User: The target is LD-carboxypeptidase from Clostridium, possibly just one domain of it.
Target sequence: MELLKHGDSVGIVACSNGLDKKSNIIMKELEETLSILGFQTIFSNNLYRTKSIFNGSNKEKAEILMDFFNNPDIKAIFDVSGGDLANGILDYLDFEIIKKNPKLFFGYSDLTVILNAIYAKTGMKTCLYQIRNIVDENKDIQINNFKNTFINMKTNKEYNEITTVENKNLS
Starting nanobody, numbered sequentially: EVQLQASGGGLVQAGGSLRLSCAASRSSEEIEIMGWYRQAPGKQRELVASINIDGSAAYPDSVKGRFAISRDNAENTVYLQMNSLKPEDTAVYYCNTFTSRVRIFWGQGTQVTVSS

The two are predicted to dock like this:
């Protein structure tokens, strides 16, 4: 799995429940924090709920995720959602697209169903991680952990075992 | 704590150039990433350029090819060369640092005004 490098673009998606519109403040903070770490952020156009908890149809959400996988400029994809809707997109995912375009894919909680399906069908490792943690309480610790695990390391002697591979339920 | 002093702003005609500099005070922490951001009235602050300690730089499309970031690691100073300036480049420009101890420090900002 390739590490992220300075200047890489990263994608933000919401495959489960749509975000409340007030979360726009948190998304702006996330974008700035990612830029400070050296990354450019590409938001999906359907992050926020438009009706009840929904942010589009299951087919629409799956198509956006497939577009992000197909985009060679996007080096990692972070799901920022939660809830109970993620299962509904599984039938619309094209796992051959994912298999041919492997990249870091992050999700947490409800996204576990998608993370597991991708691994089972493509062999691509996925990451149980909520990127919103880098703008939440204890963000210094969370930024340090993310940096040391997924950003290009300075020396081999600073290489750590990848603890996120064990599906730790860290919040 | 790292204190940042930005300078080099001013008024310039469209098509002109400016060079910004930002010196960081001495710190026991290594400054890994330095950056330039800008904020126009009523807009969100946005990245203009960033540079890693190894010299790797990143730019949004809006300034790529016109702006160049560089740094002097011995003096903890970052520079932004701005060429082919447009009225939409008018903003307060801020420098920042990201340190090895995961500390983020911001400068006060310097005004850049591009007249048509």

Reply: Every structure and effect on binding described here is computed, not measured in an experiment.

User: What happens in CDR2 with phenylalanine in place of Ile53 and proline in place of Ser56?

Reply: Predicted binding is greatly reduced, so the starting nanobody remains the working design. Ile53 only grazes the target's Lys154, while the phenylalanine lies against its Asn156. Proline gives up most of Ser56's contact with the target's His6, and its rigid ring may also strain the loop.

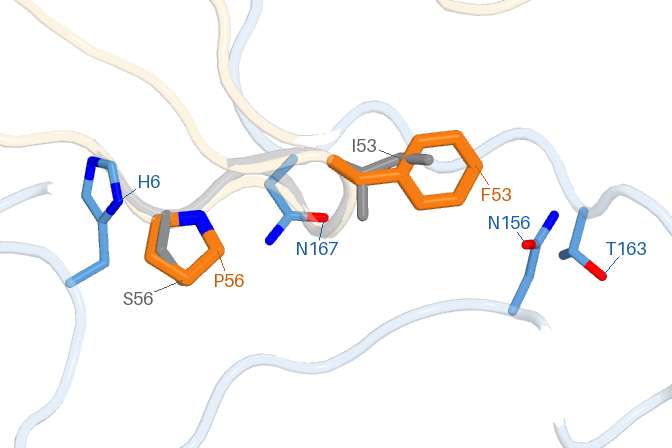
Phe53 and Pro56 near target His6 and Asn156, with the old binder laid onto the new pose; old side chains are gray, new ones orange and target residues blue. Here and below, any dashes link polar atoms that lie close in one sampled model; the text follows the consensus of the predictions, so the two can differ.

User: What about glutamate in place of Ser50 and tryptophan in place of Tyr59, both in CDR2?

Reply: This step is predicted to be highly damaging and is dropped. Ser50 hydrogen-bonds to the target's His6, and Tyr59 just brushes its Gln40. The variant cannot be placed reliably on the target, so its contacts are unknown. A long, charged side chain may not fit where serine does.

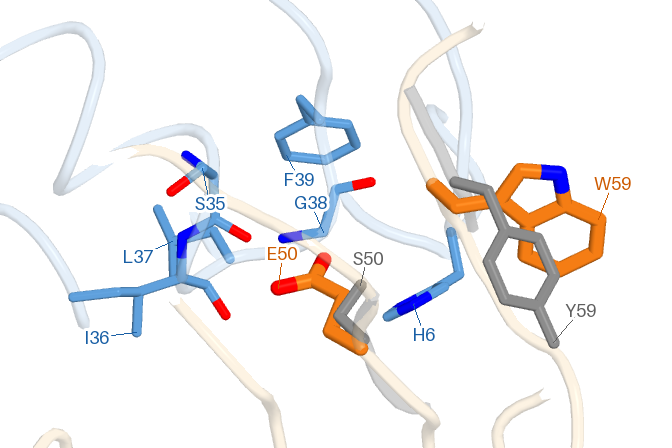
Glu50 and Trp59, laid onto the earlier design's pose, with target His6 and Ser35 through Phe39.

User: And leucine in place of Ala58 in CDR2, with leucine in place of Phe98 in CDR3?

Reply: The pair is predicted to strengthen binding and enters the working design. Ala58 hardly reaches the target's His6 and Gly7, whereas the longer leucine rests against its Phe39 and Gln40. Leu98 keeps phenylalanine's contacts with target Ile36, Leu37 and Lys147 but loses Ile143, and the binder's Val102 now meets Lys147. Added nonpolar contact at 58 may help, though neither substitution is tested alone.

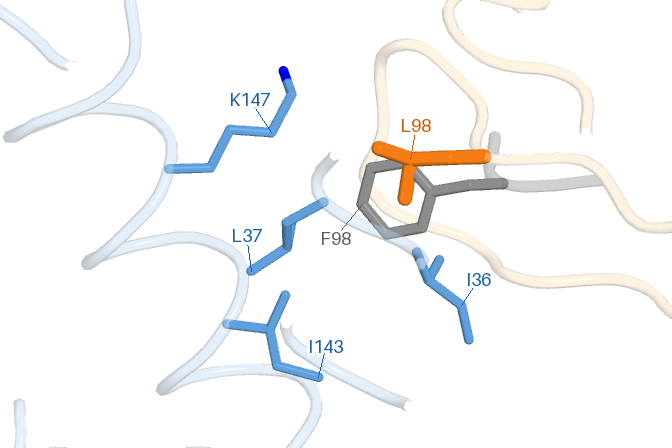
Leucine in place of Phe98, with target Ile36, Leu37, Ile143 and Lys147.

User: What comes of glutamate in place of Ser100 and lysine in place of Arg101, in CDR3?

Reply: Predicted binding is improved, and both are carried forward. The contacts do not explain why: either residue at 100 only skims the target's Lys147, and neither at 101 has a lasting contact. Glutamate's negative charge might suit the nearby lysine, but no salt bridge appears.

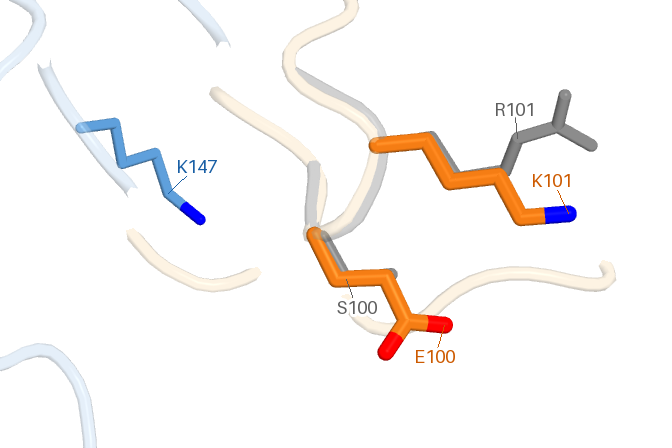
Glu100 and Lys101, shown with target Lys147.

User: How does CDR2 take threonine in place of Asn52 and glycine in place of Ser56?

Reply: The variant is inferior by the score and is set aside. Threonine sits against the target's His6 as asparagine does. In the working design, however, Ser56 hydrogen-bonds to His6 through both backbone and side chain, and glycine keeps neither bond. The binder's Leu58 gains contact with His6, but its Ile33 loses target Leu37. These losses may together account for the decline.

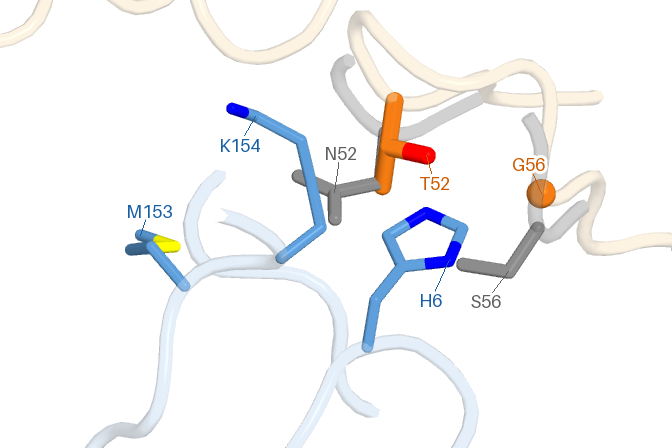
Thr52 and Gly56, with target His6, Met153 and Lys154.

User: What about methionine in place of Ile33 in CDR1, and tyrosine in place of Leu58?

Reply: Together they are predicted to diminish binding, so neither stays. Ile33 bridges the target's His6, Leu37 and Met153, while methionine touches only His6. Tyrosine keeps target Gly7 and Gln40 but trades Phe39 for His6. The binder's Asn52 and Val102 also lose contacts. Branched isoleucine may fill its largely hydrophobic site better than flexible methionine.

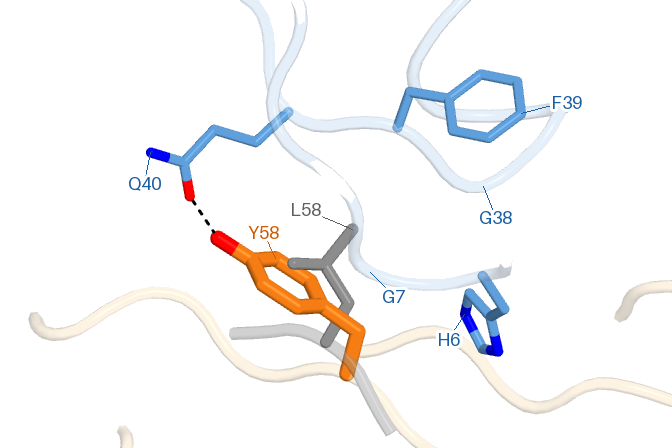
Tyrosine in place of Leu58, with target His6, Gly7, Gly38, Phe39 and Gln40.

User: And tyrosine in place of Asn52, with histidine in place of Ser56?

Reply: Predicted binding is reduced, and the working design stands. Tyrosine keeps the contact with target His6, adds Met153 and hydrogen-bonds to the backbone of Lys154. Histidine still bonds to His6 but lacks serine's backbone bond. The added contacts do not pay off, perhaps because two rings crowd this part of the loop.

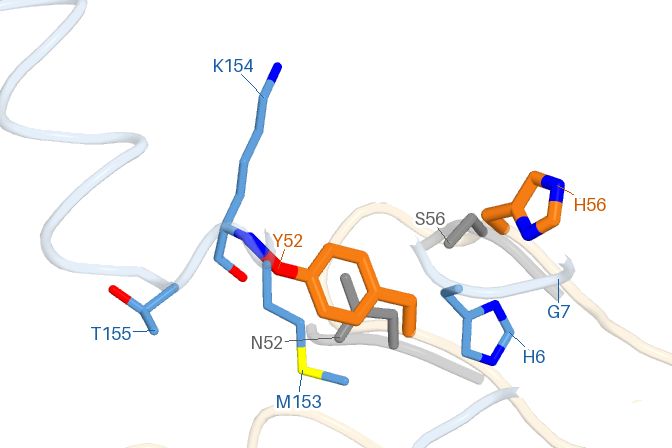
Tyr52 and His56, with target His6, Gly7, Met153, Lys154 and Thr155.

User: What does CDR2 make of asparagine in place of both Ala57 and Leu58?

Reply: The step is predicted to be tolerated, with essentially no change, and is not adopted. Position 57 stays at the fringe of the target's His6. Asn58 loses target Phe39 but hydrogen-bonds to Gln40 and the backbone of Gly38, which may compensate. The binder's Ser56 loses a bond to His6 as its Ser50 gains one.

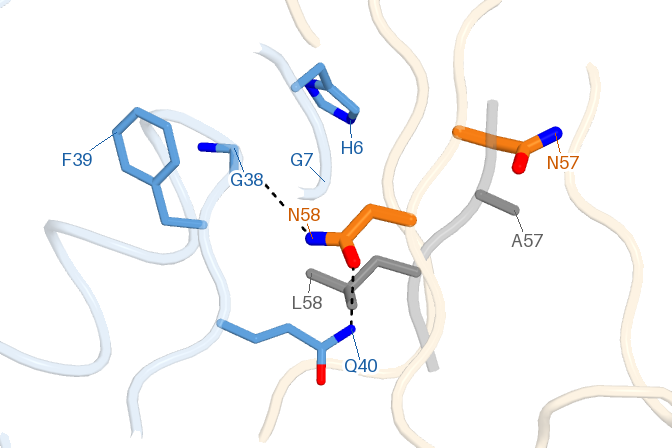
Asn57 and Asn58, with target His6, Gly7, Gly38, Phe39 and Gln40.

User: How about aspartate in place of Ser50 and leucine in place of Asp54, also in CDR2?

Reply: They are predicted to weaken binding sharply and are discarded. Ser50 bonds to the target's His6, while Asp54 only grazes its Thr155. No dependable model of the new complex emerges. As with glutamate, position 50 may lack room for a larger, charged group, although the leucine could contribute.

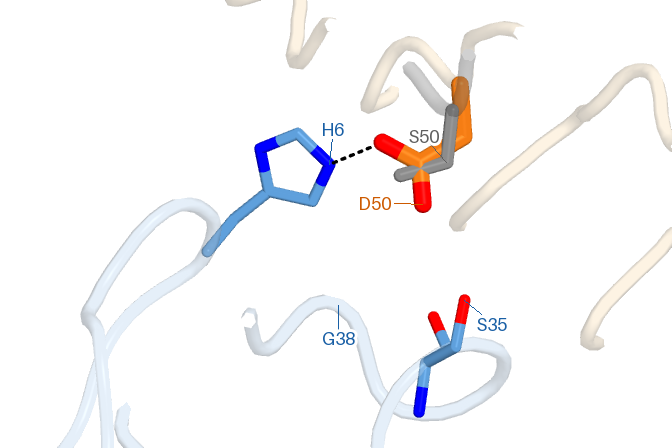
Aspartate in place of Ser50, with target His6, Ser35 and Gly38.

User: What follows from proline in place of Glu32 in CDR1 and phenylalanine in place of Tyr59?

Reply: This combination is predicted to be damaging and is left out. The binder's Glu32 forms a salt bridge with the target's Lys147; uncharged proline keeps only the contact with Met153. The nanobody shifts, with Phe59 meeting target Asn167, Glu30 bonding to target Thr155 and Asn156, and Ile33 leaving Met153. The new contacts apparently do not make up for those lost.

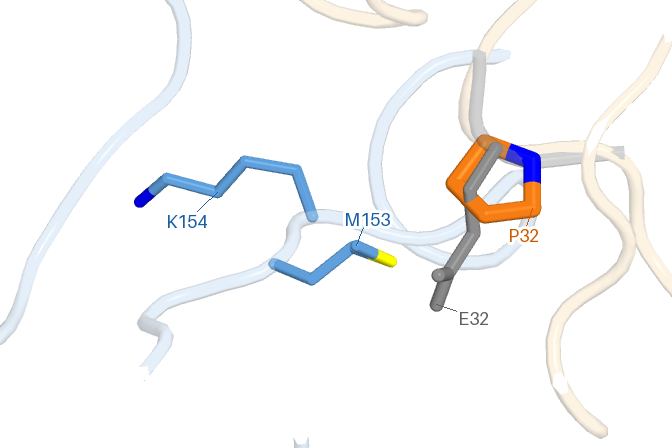
Proline in place of Glu32, with target Met153 and Lys154 and the old binder laid onto the new pose.

User: And threonine in place of Leu58, with valine in place of Leu98?

Reply: The result is far inferior by the score, so both leucines stay. Threonine hydrogen-bonds to the target's Gln40 and touches His6, but loses Phe39. Valine still meets target Ile36. Elsewhere, despite new bonds from the binder's Tyr37 and Glu100, its Ser56 loses a bond to His6 and its Trp106 leaves the target's Glu32. Two shorter side chains may fill the interface less well.

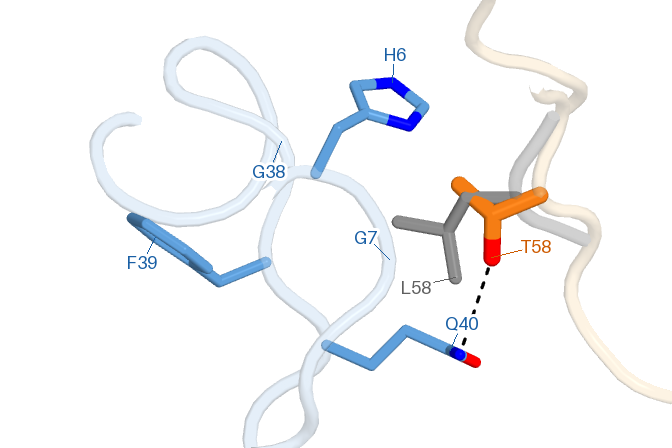
Threonine in place of Leu58, with target His6, Gly7, Gly38, Phe39 and Gln40.

User: What about tyrosine in place of Ser50 and asparagine in place of Ser56?

Reply: Predicted binding is severely reduced, and the serines are retained. Both hydrogen-bond to the target's His6, and without them the nanobody finds no convincing placement. Acidic and aromatic replacements at 50 share this outcome, suggesting a size limit, though each comes with another substitution.

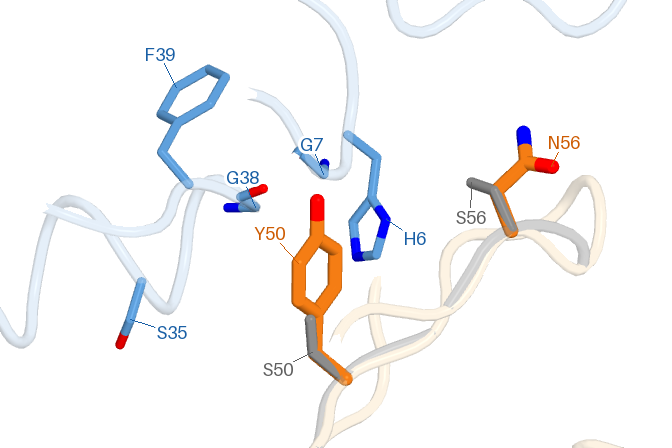
Tyr50 and Asn56, laid onto the earlier design's pose, with target His6, Gly7, Ser35, Gly38 and Phe39.

User: How do aspartate in place of Leu58 and isoleucine in place of Val102, in CDR3, fare?

Reply: They are predicted to diminish binding greatly and are not kept. Aspartate bonds to the target's Gln40 but loses Phe39, and the binder's Ser56 loses a bond to His6. Isoleucine meets target Ile143, Asn144 and Lys147, just as valine does. Unlike asparagine, aspartate makes no bond to Gly38 and brings a charge that may be costly to bury.

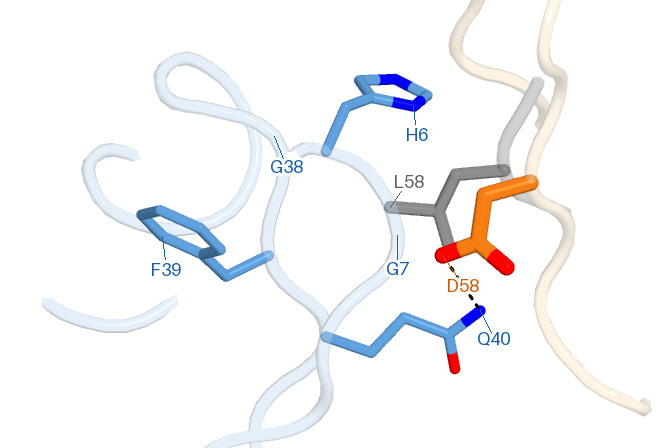
Aspartate in place of Leu58, with target His6, Gly7, Gly38, Phe39 and Gln40.

User: And serine in place of Ile51 in CDR2, with leucine in place of Val102?

Reply: This step is predicted to weaken binding, leaving the working design as it is. Either residue at 51 scarcely reaches the target's His6, and leucine keeps valine's three partners. Yet the binder's Glu32 and Ile33 lose target Met153, and its Tyr37 fits less closely against Ser35. Serine may undermine CDR2's support, or extra bulk at 102 may nudge the nanobody away.

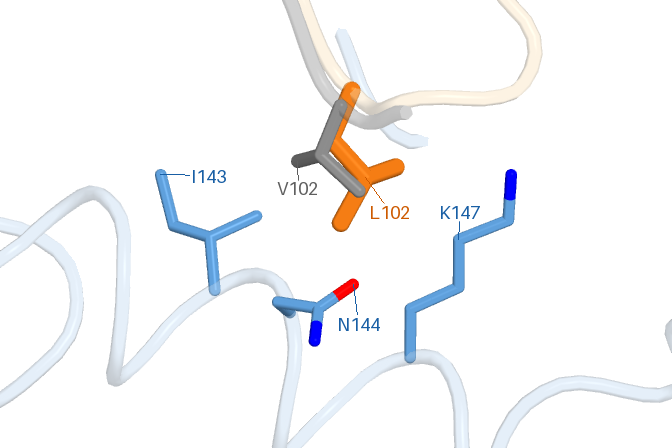
Leucine in place of Val102, with target Ile143, Asn144 and Lys147.

User: What about threonine in place of Ala57 and glycine in place of Val102?

Reply: The pair is predicted to boost binding and joins the working design. Threonine, like alanine, only brushes the target's His6. Glycine gives up valine's close fit against the helix bearing target Ile143, Asn144 and Lys147. Meanwhile the binder's Tyr37 gains contact with Ile36, Ile53 settles against Lys154, and Glu100's backbone bonds to Lys147. Removing bulk may let the nanobody seat better, which fits the isoleucine and leucine results, but the threonine's share is unknown.

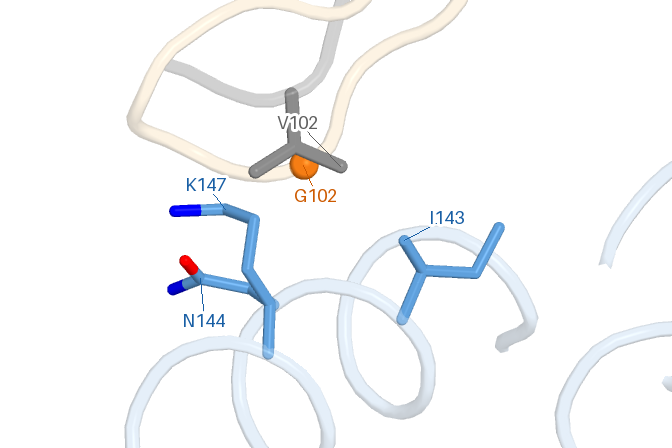
Glycine in place of Val102, with target Ile143, Asn144 and Lys147.

User: Which design is best overall, and what does this target want?

Reply: The best carries Thr57, Leu58, Leu98, Glu100, Lys101 and Gly102. It is far superior to the start by the score, with a confidently modelled interface.
Final sequence: EVQLQASGGGLVQAGGSLRLSCAASRSSEEIEIMGWYRQAPGKQRELVASINIDGSTLYPDSVKGRFAISRDNAENTVYLQMNSLKPEDTAVYYCNTLTEKGRIFWGQGTQVTVSS

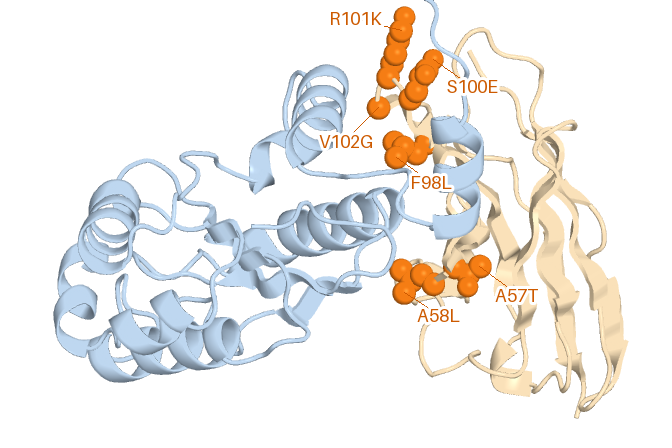
The whole final complex, with the target pale blue, the binder pale orange and side chains that differ from the start as orange spheres.

The predictions favor hydrophobic cover for the target's Ile36 and Leu37, supplied by the binder's Ile33, Tyr37, Leu98, Ile104 and Trp106, with Tyr37 also bonding to Ser35. Around this patch, the binder's Glu30, Glu32 and Arg45 pair with the target's Lys154, Lys147 and Glu32, respectively.

Near the target's His6, they favor a small hydrogen-bonding serine at binder position 50 and keeping Asn52 and Ser56, although Ser56's contact does not persist in the final model. Position 58 suits leucine, or neutral asparagine, against the target's Gly7 and Gln40, and glycine appears to suit 102.

Because substitutions come in pairs, the cautions are inferences: avoid larger or charged residues at 50, tyrosine, threonine or aspartate at 58, added bulk at 102, and losing the binder's Glu32 or Ile33.